A proline set in a helix marks this binding site on a nuclear transport factor 2 family protein from Chloroflexota. Helical residues around it, nearby strands and short loops form the surface facing the binder, a 117-residue nanobody. Every structure and outcome here is computed, with effects on binding judged from modelled interfaces rather than measured.

Target sequence: MRRFLLTIFASLILTACAQGDAAEVVEKYLEAKVASDADQLVSLSCKDWEAQAQLDAAPFESVDAEIQDMSCKADGESGEYTLVKCEGKIVVAYRGESREFNLNESTYRAIEEDGEWKMCGEQ

Starting nanobody: DVQLVESGGGVVQPGGSLRLSCVASGYTGNPDLIGWYRQAPGKEREKVAHIVFGVFIVYADSAKGRFTISRDESKNTVYLQMNSLRPEDTAAYYCRAIYVRLAKEYWGQGTLVTVSS

The predicted pose of the binder on its target:
């Protein structure tokens, strides 16, 4: 019983770390996007998403943007993907105007490639 | 597929005006970035004016005060009104659109603007 409980406890901890890593890579991706850091976006992306990652930075090159109250959490699976949902918002400003974009309008996909978690698109 | 077609280029004297048009076809969604670049002979392509996220109008320093970007959503058309033209504005002018949802960027074929006396 003790050995079985320790095995279950260790398995739950490893699962929580993997789900936390999936959410973390999505958070890093979103921070790199609003910073218009195309190199970081590509490095955080799975191979199939790299071309899109290069384009995600471009709208942010000429505006001021920040993320507020971001909290991402793994929430389900789709095939090989871990689905990630985020709370919070992107606030974009330019010359006294601002707009807000809610992060909860998208579901993100994360996948592990070669032992590293990667951002791999939207559902 | 999205296609961008520019028009309105031509030859004009210094101080003159031109209005460039870029018609987008093949998709009804809004681009996350649409606007104008230019490339003068022997120079790198440079930004001129862009509409970002449909609402933020951004100008390069060289365009401020002389050029105005605008959009007619009903025609899927972006305009560049160029006033007080100078010989340094001589370039091929290209329309660019980025549709993040499509994972695509598109360029037009370009329209030539020549400012000479």
């Amino acid at each position: 019983m003790r050995r079985f409980l320790l095995t279950i406890f260790a398995s739950l901890i490893l699962t929580a770390c993997a789900q936390g890593d999936a959410a973390e890579v999505v958070e890093k991706y979103l921070e790199a996007k609003v910073a218009s850091d195309a190199d970081q976006l590509v490095s955080l992306s799975c191979k199939d998403w790299e071309a899109q990652a290069q384009l995600d930075a471009a709208p942010f090159e000429s505006v001021d943007a920040e993320i507020q109250d971001m909290s991402c959490k793994a929430d389900g699976e789709s095939g090989e993907y871990t689905l990630v949902k985020c709370e919070g918002k992107i606030v974009v400003a330019y010359r006294g105007e601002s707009r807000e974009f809610n992060l909860n309008e998208s579901t993100y996909r994360a996948i592990e490639e070669d032992g590293e978690w990667k951002m791999c698109g939207e559902q | 597929d999205v296609q961008l077609v520019e028009s309105g280029g031509g030859v004009v004297q210094p101080g003159g005006s031109l209005r460039l048009s870029c018609v987008a076809s093949g998709y009804t969604g809004n681009p996350d970035l649409i606007g104008w670049y230019r490339q003068a002979p022997g120079k790198e392509r440079e930004k001129v004016a862009h509409i970002v996220f449909g609402v933020f109008i951004v100008y390069a320093d060289s365009a401020k005060g002389r050029f105005t970007i605008s959009r007619d959503e009903s025609k899927n058309t972006v305009y560049l009104q160029m006033n007080s033209l100078r010989p340094e504005d001589t370039a091929a002018y290209y329309c660019r659109a980025i549709y993040v949802r499509l994972a695509k960027e598109y360029w037009g074929q370009g329209t030539l603007v020549t400012v000479s006396s």

Numbering runs sequentially along each chain, not by an antibody scheme. Each mutant is made from the baseline, the best nanobody so far, and compared with it.

Problem: What do Ile57Arg and Val58Phe do together in CDR2?

Solution: The mutant ranks far worse. Arg57 only grazes the target's Tyr94, as isoleucine does, and Phe58 keeps valine's contacts with the target's Ser62 and Tyr94. The binder's Ala103 loses its backbone hydrogen bond to the target's Gln52. Added bulk may shift the pose, but neither mutation can be blamed alone.

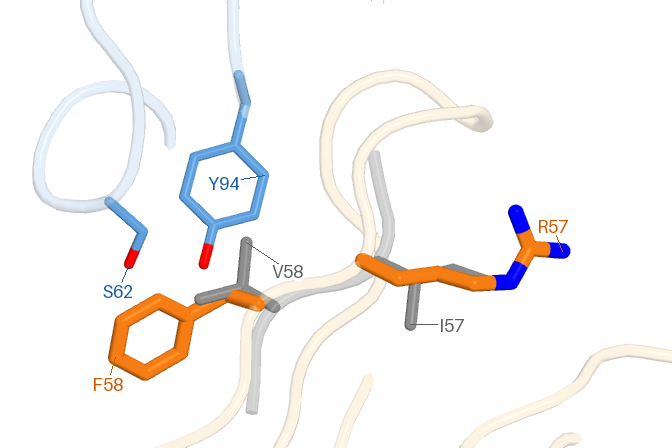
Val58Phe and Ile57Arg near the target's Ser62 and Tyr94, with old side chains gray, new ones orange and target residues blue. Here and below, any dashes link polar atoms that lie close in one sampled model; the description keeps to bonds found in a majority of the models.

Problem: How does CDR3 respond to Val100Ile with Lys104Leu?

Solution: The ranking is about unchanged, so the baseline stays. Ile100 lies against the target's Pro59, while binder positions 100 and 103 lose their backbone hydrogen bonds to its Gln52. Leu104, like lysine, remains peripheral. New packing may offset the lost bonds.

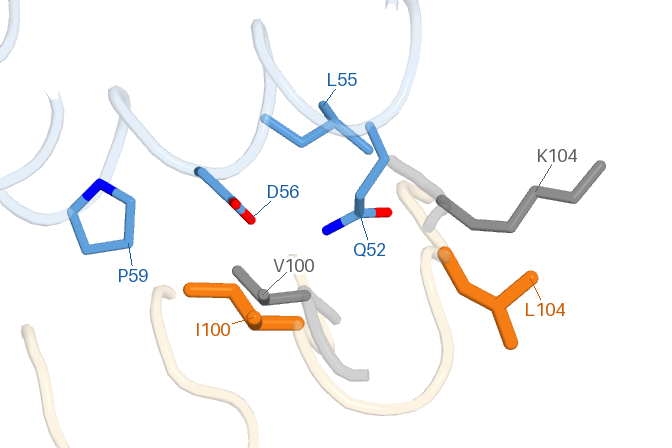
Val100Ile and Lys104Leu beside the target's Gln52, Leu55, Asp56 and Pro59.

Problem: What follows from Phe56Leu in CDR2 with Ile98Asn in CDR3?

Solution: This is a large predicted loss, and the model finds no reliable pose. In the baseline, Phe56 spreads across the target's Val63, Val92 to Tyr94 and Glu97 to Arg99, while Ile98 brushes its Leu55 and Ala58. Losing the ring or adding a polar amide beside that greasy helix could each be costly.

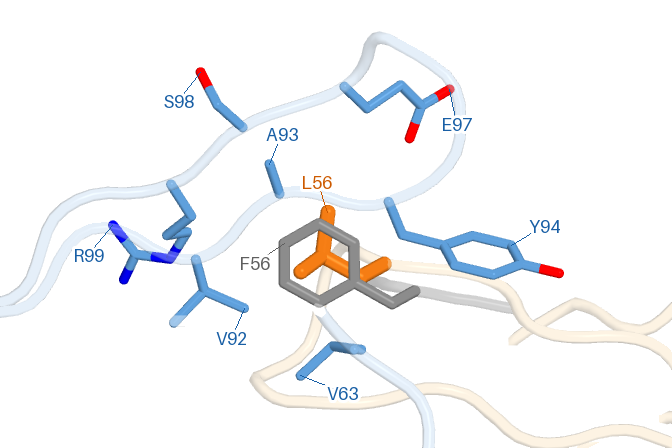
Phe56Leu with the target's Val63, Val92, Tyr94 and Arg99.

Problem: What does Ile57Val do alone?

Solution: It comes out about level and is not kept. Both side chains only skim the target's Tyr94, so the missing methyl group probably has little to do at the interface.

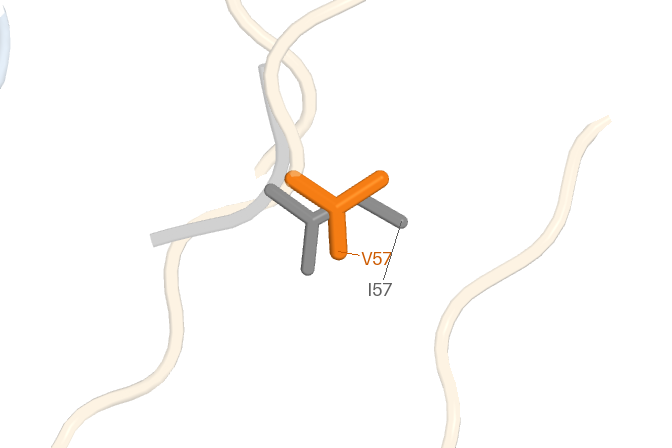
Ile57Val, with no target residue close enough to be drawn.

Problem: How does Val58Leu fare?

Solution: The mutant is a poorer predicted binder. Leucine keeps valine's contacts with the target's Ser62 and Tyr94 and also reaches its Val63. The extra contact does not explain a loss, though the longer side chain may fit this spot less comfortably.

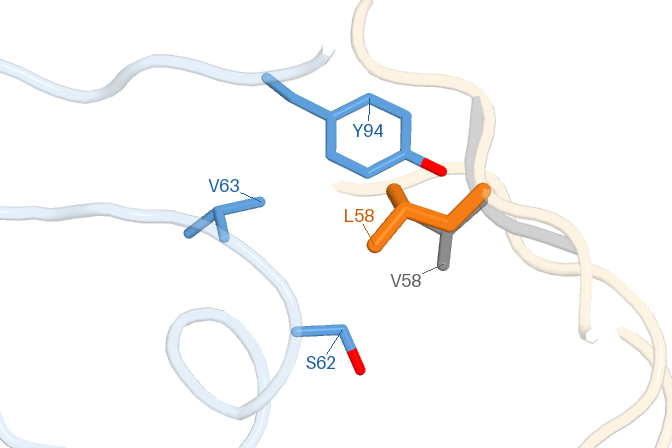
Val58Leu among the target's Ser62, Val63 and Tyr94.

Problem: What happens with Val52Thr and Tyr59Arg in CDR2?

Solution: The pair ranks worse. Val52 rests on the target's Pro59 and Val63, whereas threonine hydrogen-bonds to the Pro59 backbone. Arg59 gives up tyrosine's light touch on the target's Tyr94. The binder also loses both CDR3 backbone bonds to Gln52 and Phe56's contact with Arg99, which the new polar bond apparently cannot repay.

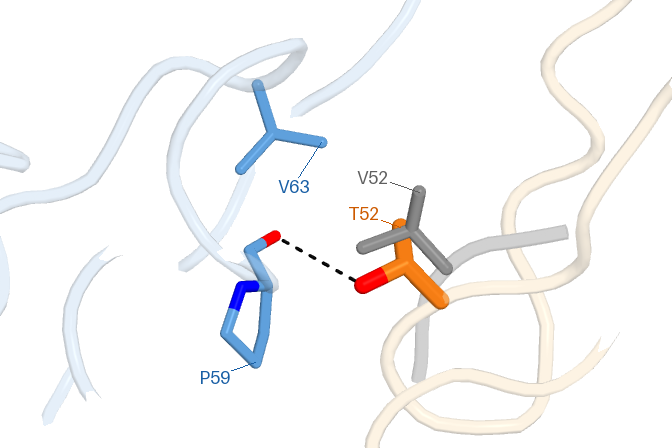
Val52Thr next to the target's Pro59 and Val63.

Problem: What is the effect of Phe56Val?

Solution: The mutant is predicted to bind far more weakly, with no dependable placement on the target. Valine is probably too short to stand in for the ring that covers the target's Val92, Tyr94 and their neighbors.

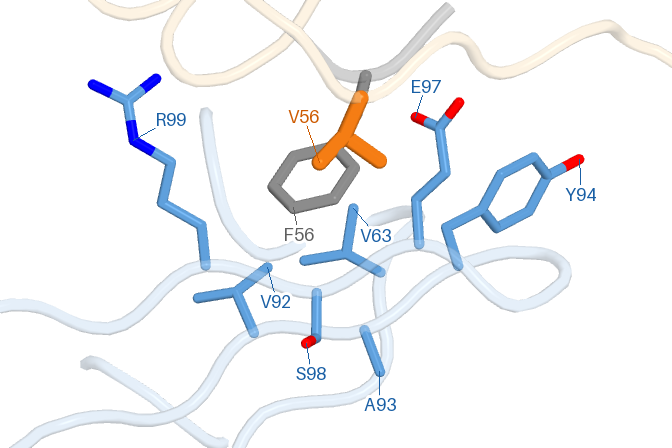
Phe56Val with the target's Val63, Val92, Tyr94 and Arg99.

Problem: Where do Leu33Ile in CDR1 and Val58Ser in CDR2 leave the design?

Solution: It comes out far behind in the prediction, and its pose is uncertain. The baseline's Leu33 skims the target's Ala58 and Pro59, and Val58 sits against its Ser62 and Tyr94. Serine removes nonpolar surface and isoleucine moves a branch toward the backbone, and either could be responsible.

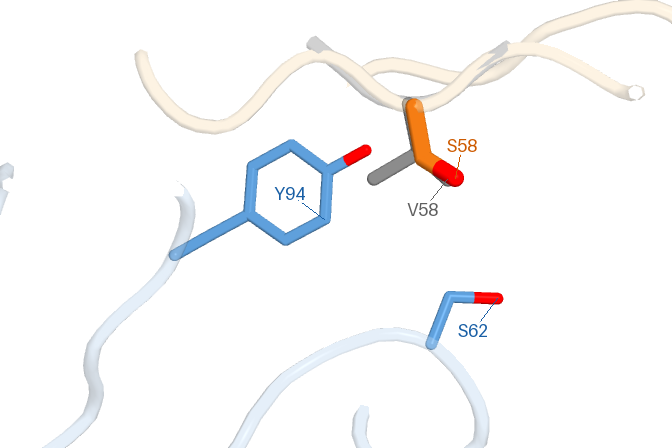
Val58Ser laid onto the earlier design's pose, near the target's Ser62 and Tyr94.

Problem: What does Ile57Val do alongside Leu102Val in CDR3?

Solution: The prediction hardly moves, and neither mutation is retained. Before and after, position 57 just brushes the target's Tyr94 and position 102 its Gln52. Trimming these marginal side chains seems to matter little.

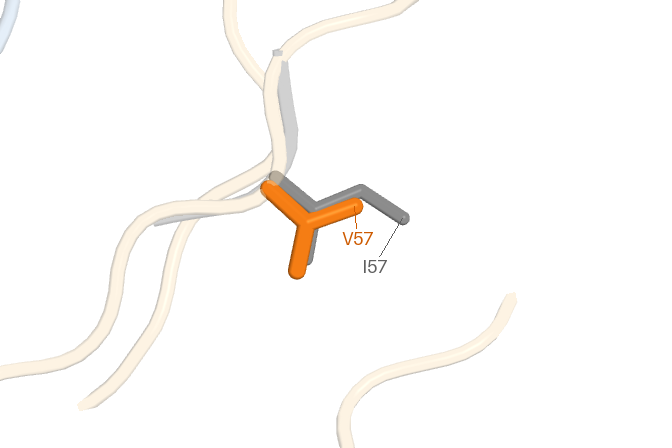
Ile57Val, with no target residue near enough to appear.

Problem: How do Phe53Leu and Val55Ala perform in CDR2?

Solution: They bring a predicted loss. Leu53 keeps the ring's contacts with the target's Pro59, Phe60 and Val92 but misses Phe101, while Ala55 still meets its Arg99. Binder residues 33, 98 and 100 gain packing along the helix, but Phe56 leaves the target's Ala93 and Ala103 loses its bond to Gln52. These mixed changes single out neither mutation.

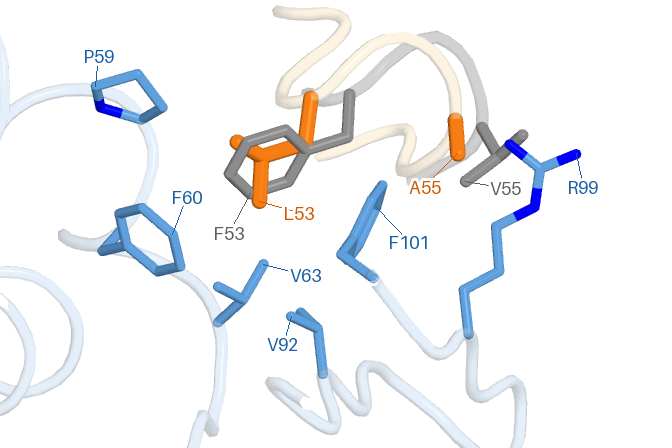
Phe53Leu and Val55Ala with the target's Pro59, Phe60, Val92, Arg99 and Phe101.

Problem: What comes of Phe56Ile?

Solution: It ranks worse. Of the broad target patch under phenylalanine, isoleucine holds only Val92 and Tyr94. That reduced coverage plausibly explains the loss in this setting.

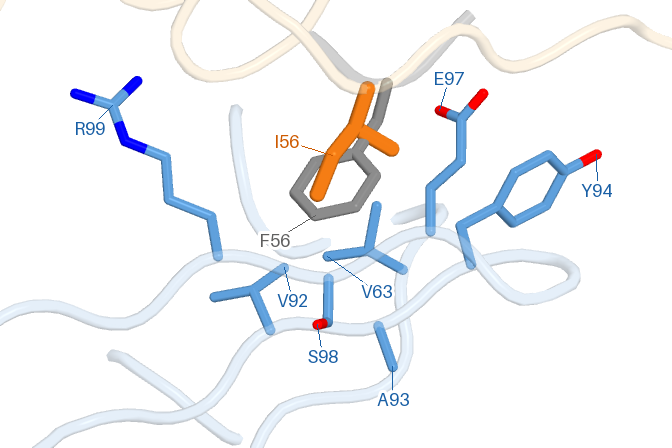
Phe56Ile facing the target's Val63, Val92, Tyr94 and Arg99.

Problem: What if Phe56Ile is combined with Ile98Phe?

Solution: The result is a much poorer predicted binder, without a trustworthy pose. Since Phe56Ile alone costs less, Ile98Phe appears to add harm. A ring may be too bulky where isoleucine just reaches the target's Leu55 and Ala58.

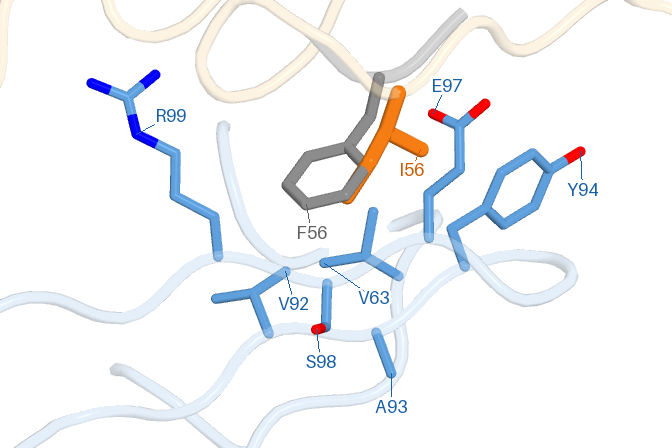
Phe56Ile beside the target's Val63, Val92, Tyr94 and Arg99.

Problem: What if Phe56Ile is combined with Leu102Trp?

Solution: This mutant comes out ahead in the prediction and becomes the baseline. Ile56 now lies on the target's Val92, Arg99 and Phe101. The binder's Lys47 gains a hydrogen bond to the target's Ser62, its Tyr59 a backbone bond to Tyr94, and its Lys64 a contact with Arg95. Meanwhile, Phe53 leaves the target's Val92 and both CDR3 backbone bonds to Gln52 disappear.

Because Phe56Ile alone is a loss, Leu102Trp makes the difference here. Yet tryptophan has no stable target contact, where leucine grazes Gln52. It may act indirectly by reshaping CDR3 and reseating the nanobody.

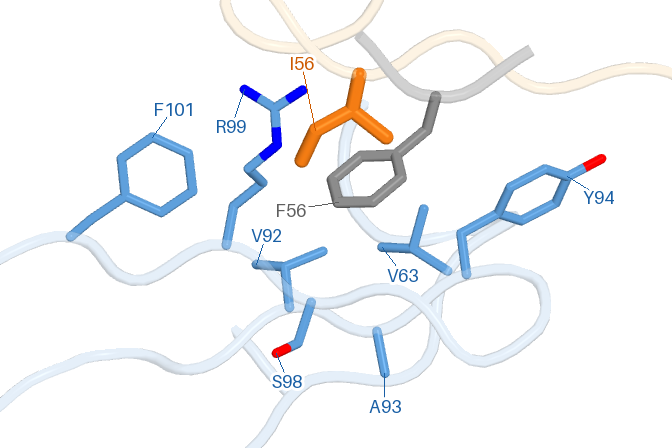
Phe56Ile with the target's Val92, Tyr94, Arg99 and Phe101.

Problem: What does Phe53Leu do by itself on this baseline?

Solution: It is a predicted gain and is carried forward. Leucine touches the target's Pro59, Phe60 and Phe101 just as phenylalanine does, and the binder's Leu33 now settles against the target's Ala58. A smaller side chain may let the surfaces close up. The earlier loss with Val55Ala could reflect that partner or the different background.

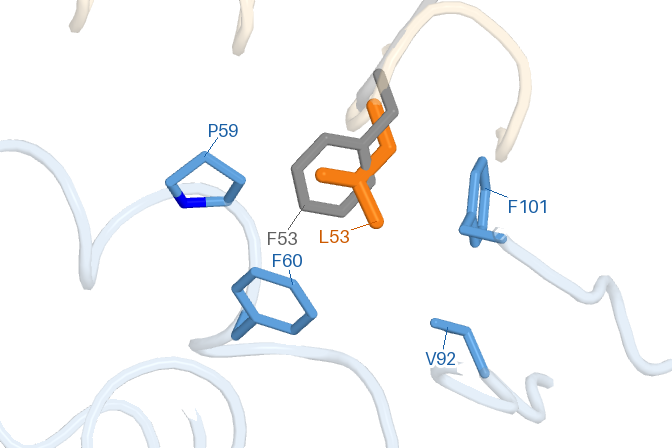
Phe53Leu among the target's Pro59, Phe60, Val92 and Phe101.

Problem: How does the nanobody take Leu33Phe with Tyr59Phe?

Solution: It ranks far worse, and the model cannot place it with confidence. A ring at 33 may crowd the target's Ala58, where leucine fits. Position 59 loses only a hydroxyl, and its bond to the target's Tyr94 is a backbone one, but its share of the loss is unknown.

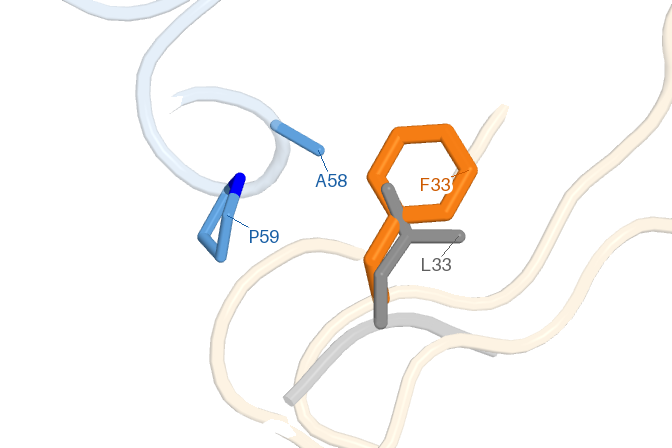
Leu33Phe by the target's Ala58 and Pro59.

Problem: What changes with Ile57Leu and Ile98Val?

Solution: Predicted binding stays about the same, as does the baseline. Position 57 still skims the target's Tyr94, and Val98 keeps isoleucine's packing on its Leu55. Modest aliphatic swaps seem tolerated at both places.

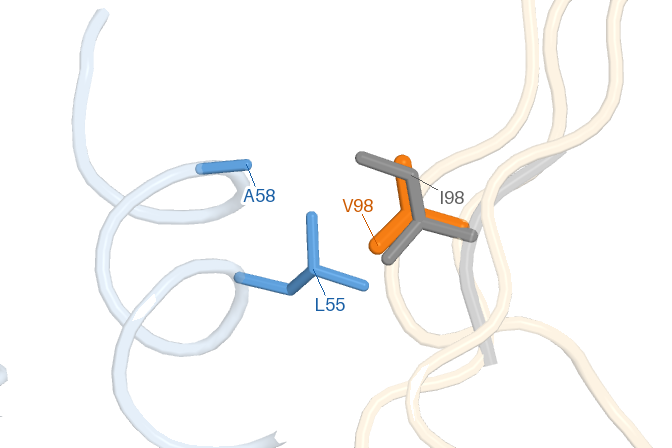
Ile98Val near the target's Leu55 and Ala58.

Problem: What results from Asp32Tyr in CDR1 with Val55Asp in CDR2?

Solution: The pair falls far behind in the prediction. Where Asp32 grazes the target's Pro59, tyrosine presses on Pro59 and Asp56 and hydrogen-bonds to the Asp56 backbone. Asp55 trades valine's packing on the target's Arg99 and Phe101 for a salt bridge to Arg99. However, the binder's Val100 comes off the target's Gln52 and Leu55, and its Lys47 loses the bond to Ser62. The new contacts may come at the price of displacing others.

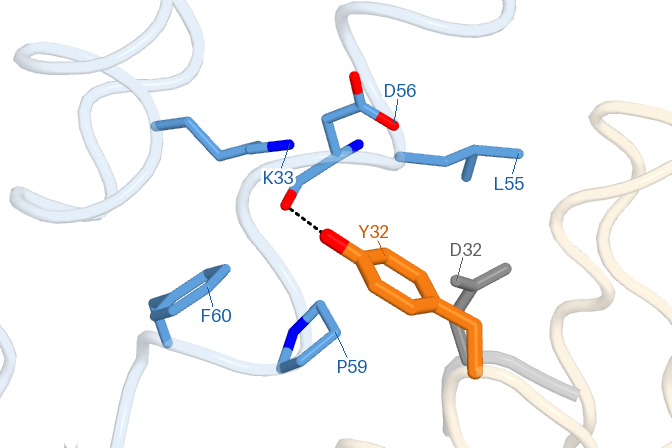
Asp32Tyr with the target's Lys33, Leu55, Asp56, Pro59 and Phe60.

Problem: What results from Val55Asp with Ala103Gly in CDR3?

Solution: The mutant is predicted to bind more tightly and becomes the baseline. Asp55 again pairs its negative charge with the target's Arg99. Gly103 gives up alanine's packing on the target's Ala51 and Gln52, only brushing them and Leu55. The salt bridge or a freer loop may help, but neither mutation is tested alone. The contrast points to Tyr32 as the likelier trouble in the previous mutant.

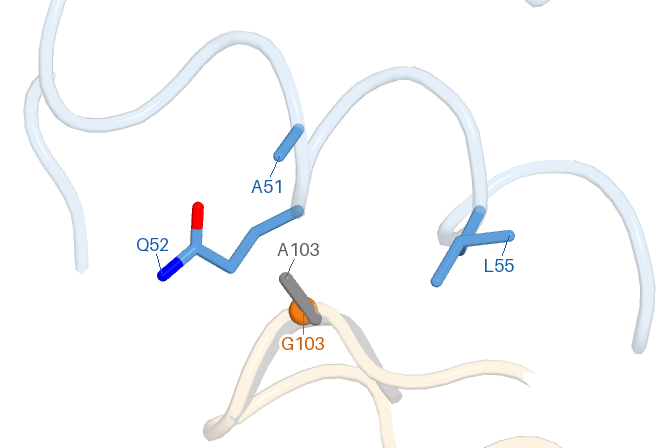
Ala103Gly beside the target's Ala51, Gln52 and Leu55.

Problem: What do Ile56Ser and Gly103Trp do together?

Solution: They cause a large predicted loss and leave no convincing pose. Serine removes the nonpolar side chain resting on the target's Val92, Arg99 and Phe101, while tryptophan puts a large ring where glycine lies close to the target's helix. Either could unseat the binder.

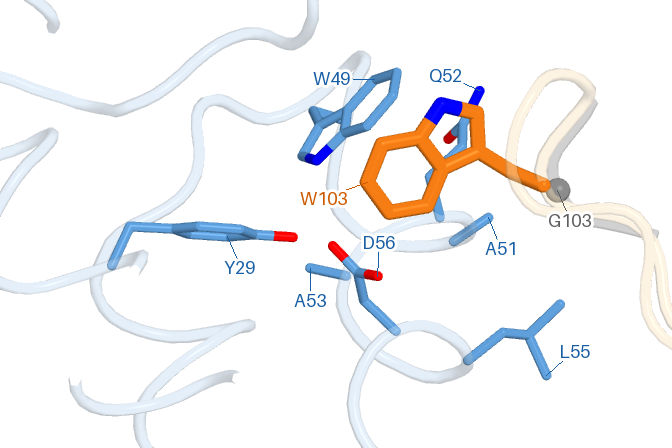
Gly103Trp laid onto the earlier design's pose, near the target's Trp49, Ala51, Gln52 and Leu55.

The best design overall carries Phe53Leu, Val55Asp, Phe56Ile, Leu102Trp and Ala103Gly. It ranks far better than the start, and its interface is modelled with confidence.

Final nanobody: DVQLVESGGGVVQPGGSLRLSCVASGYTGNPDLIGWYRQAPGKEREKVAHIVLGDIIVYADSAKGRFTISRDESKNTVYLQMNSLRPEDTAAYYCRAIYVRWGKEYWGQGTLVTVSS

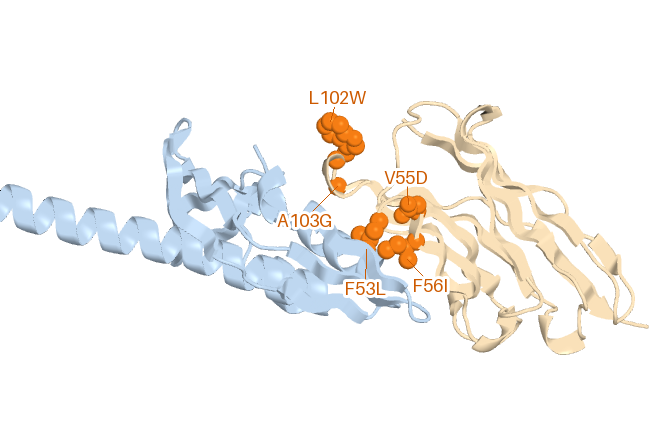
The whole final complex, with the target pale blue, the binder pale orange and side chains that differ from the start as orange spheres.

The predictions favor a nonpolar CDR2 core covering the target's Pro59, Phe60, Val92 and Phe101. That means valine at binder position 52, leucine at 53 and a sizeable hydrophobe at 56, where isoleucine comes out ahead only in company with Trp102. Compact Val58 suits the target's Ser62 and Tyr94, with the binder's Tyr59 making a backbone bond alongside. At the edges, the favored design pairs its Asp55 with the target's Arg99 and its Lys47 with Glu61.

Along the target's helix, the predictions favor moderate aliphatic side chains: Leu33 on Ala58, isoleucine or valine at 98 on Leu55, and Val100 across Gln52, Leu55 and Asp56. The binder's Glu105 also rests on Leu55, and position 103 stays small. They weigh against small residues at 56 and a larger one at 58. Less certainly, since these appear only in paired mutations, they discourage serine at 58 and rings at 32, 33, 98 or 103.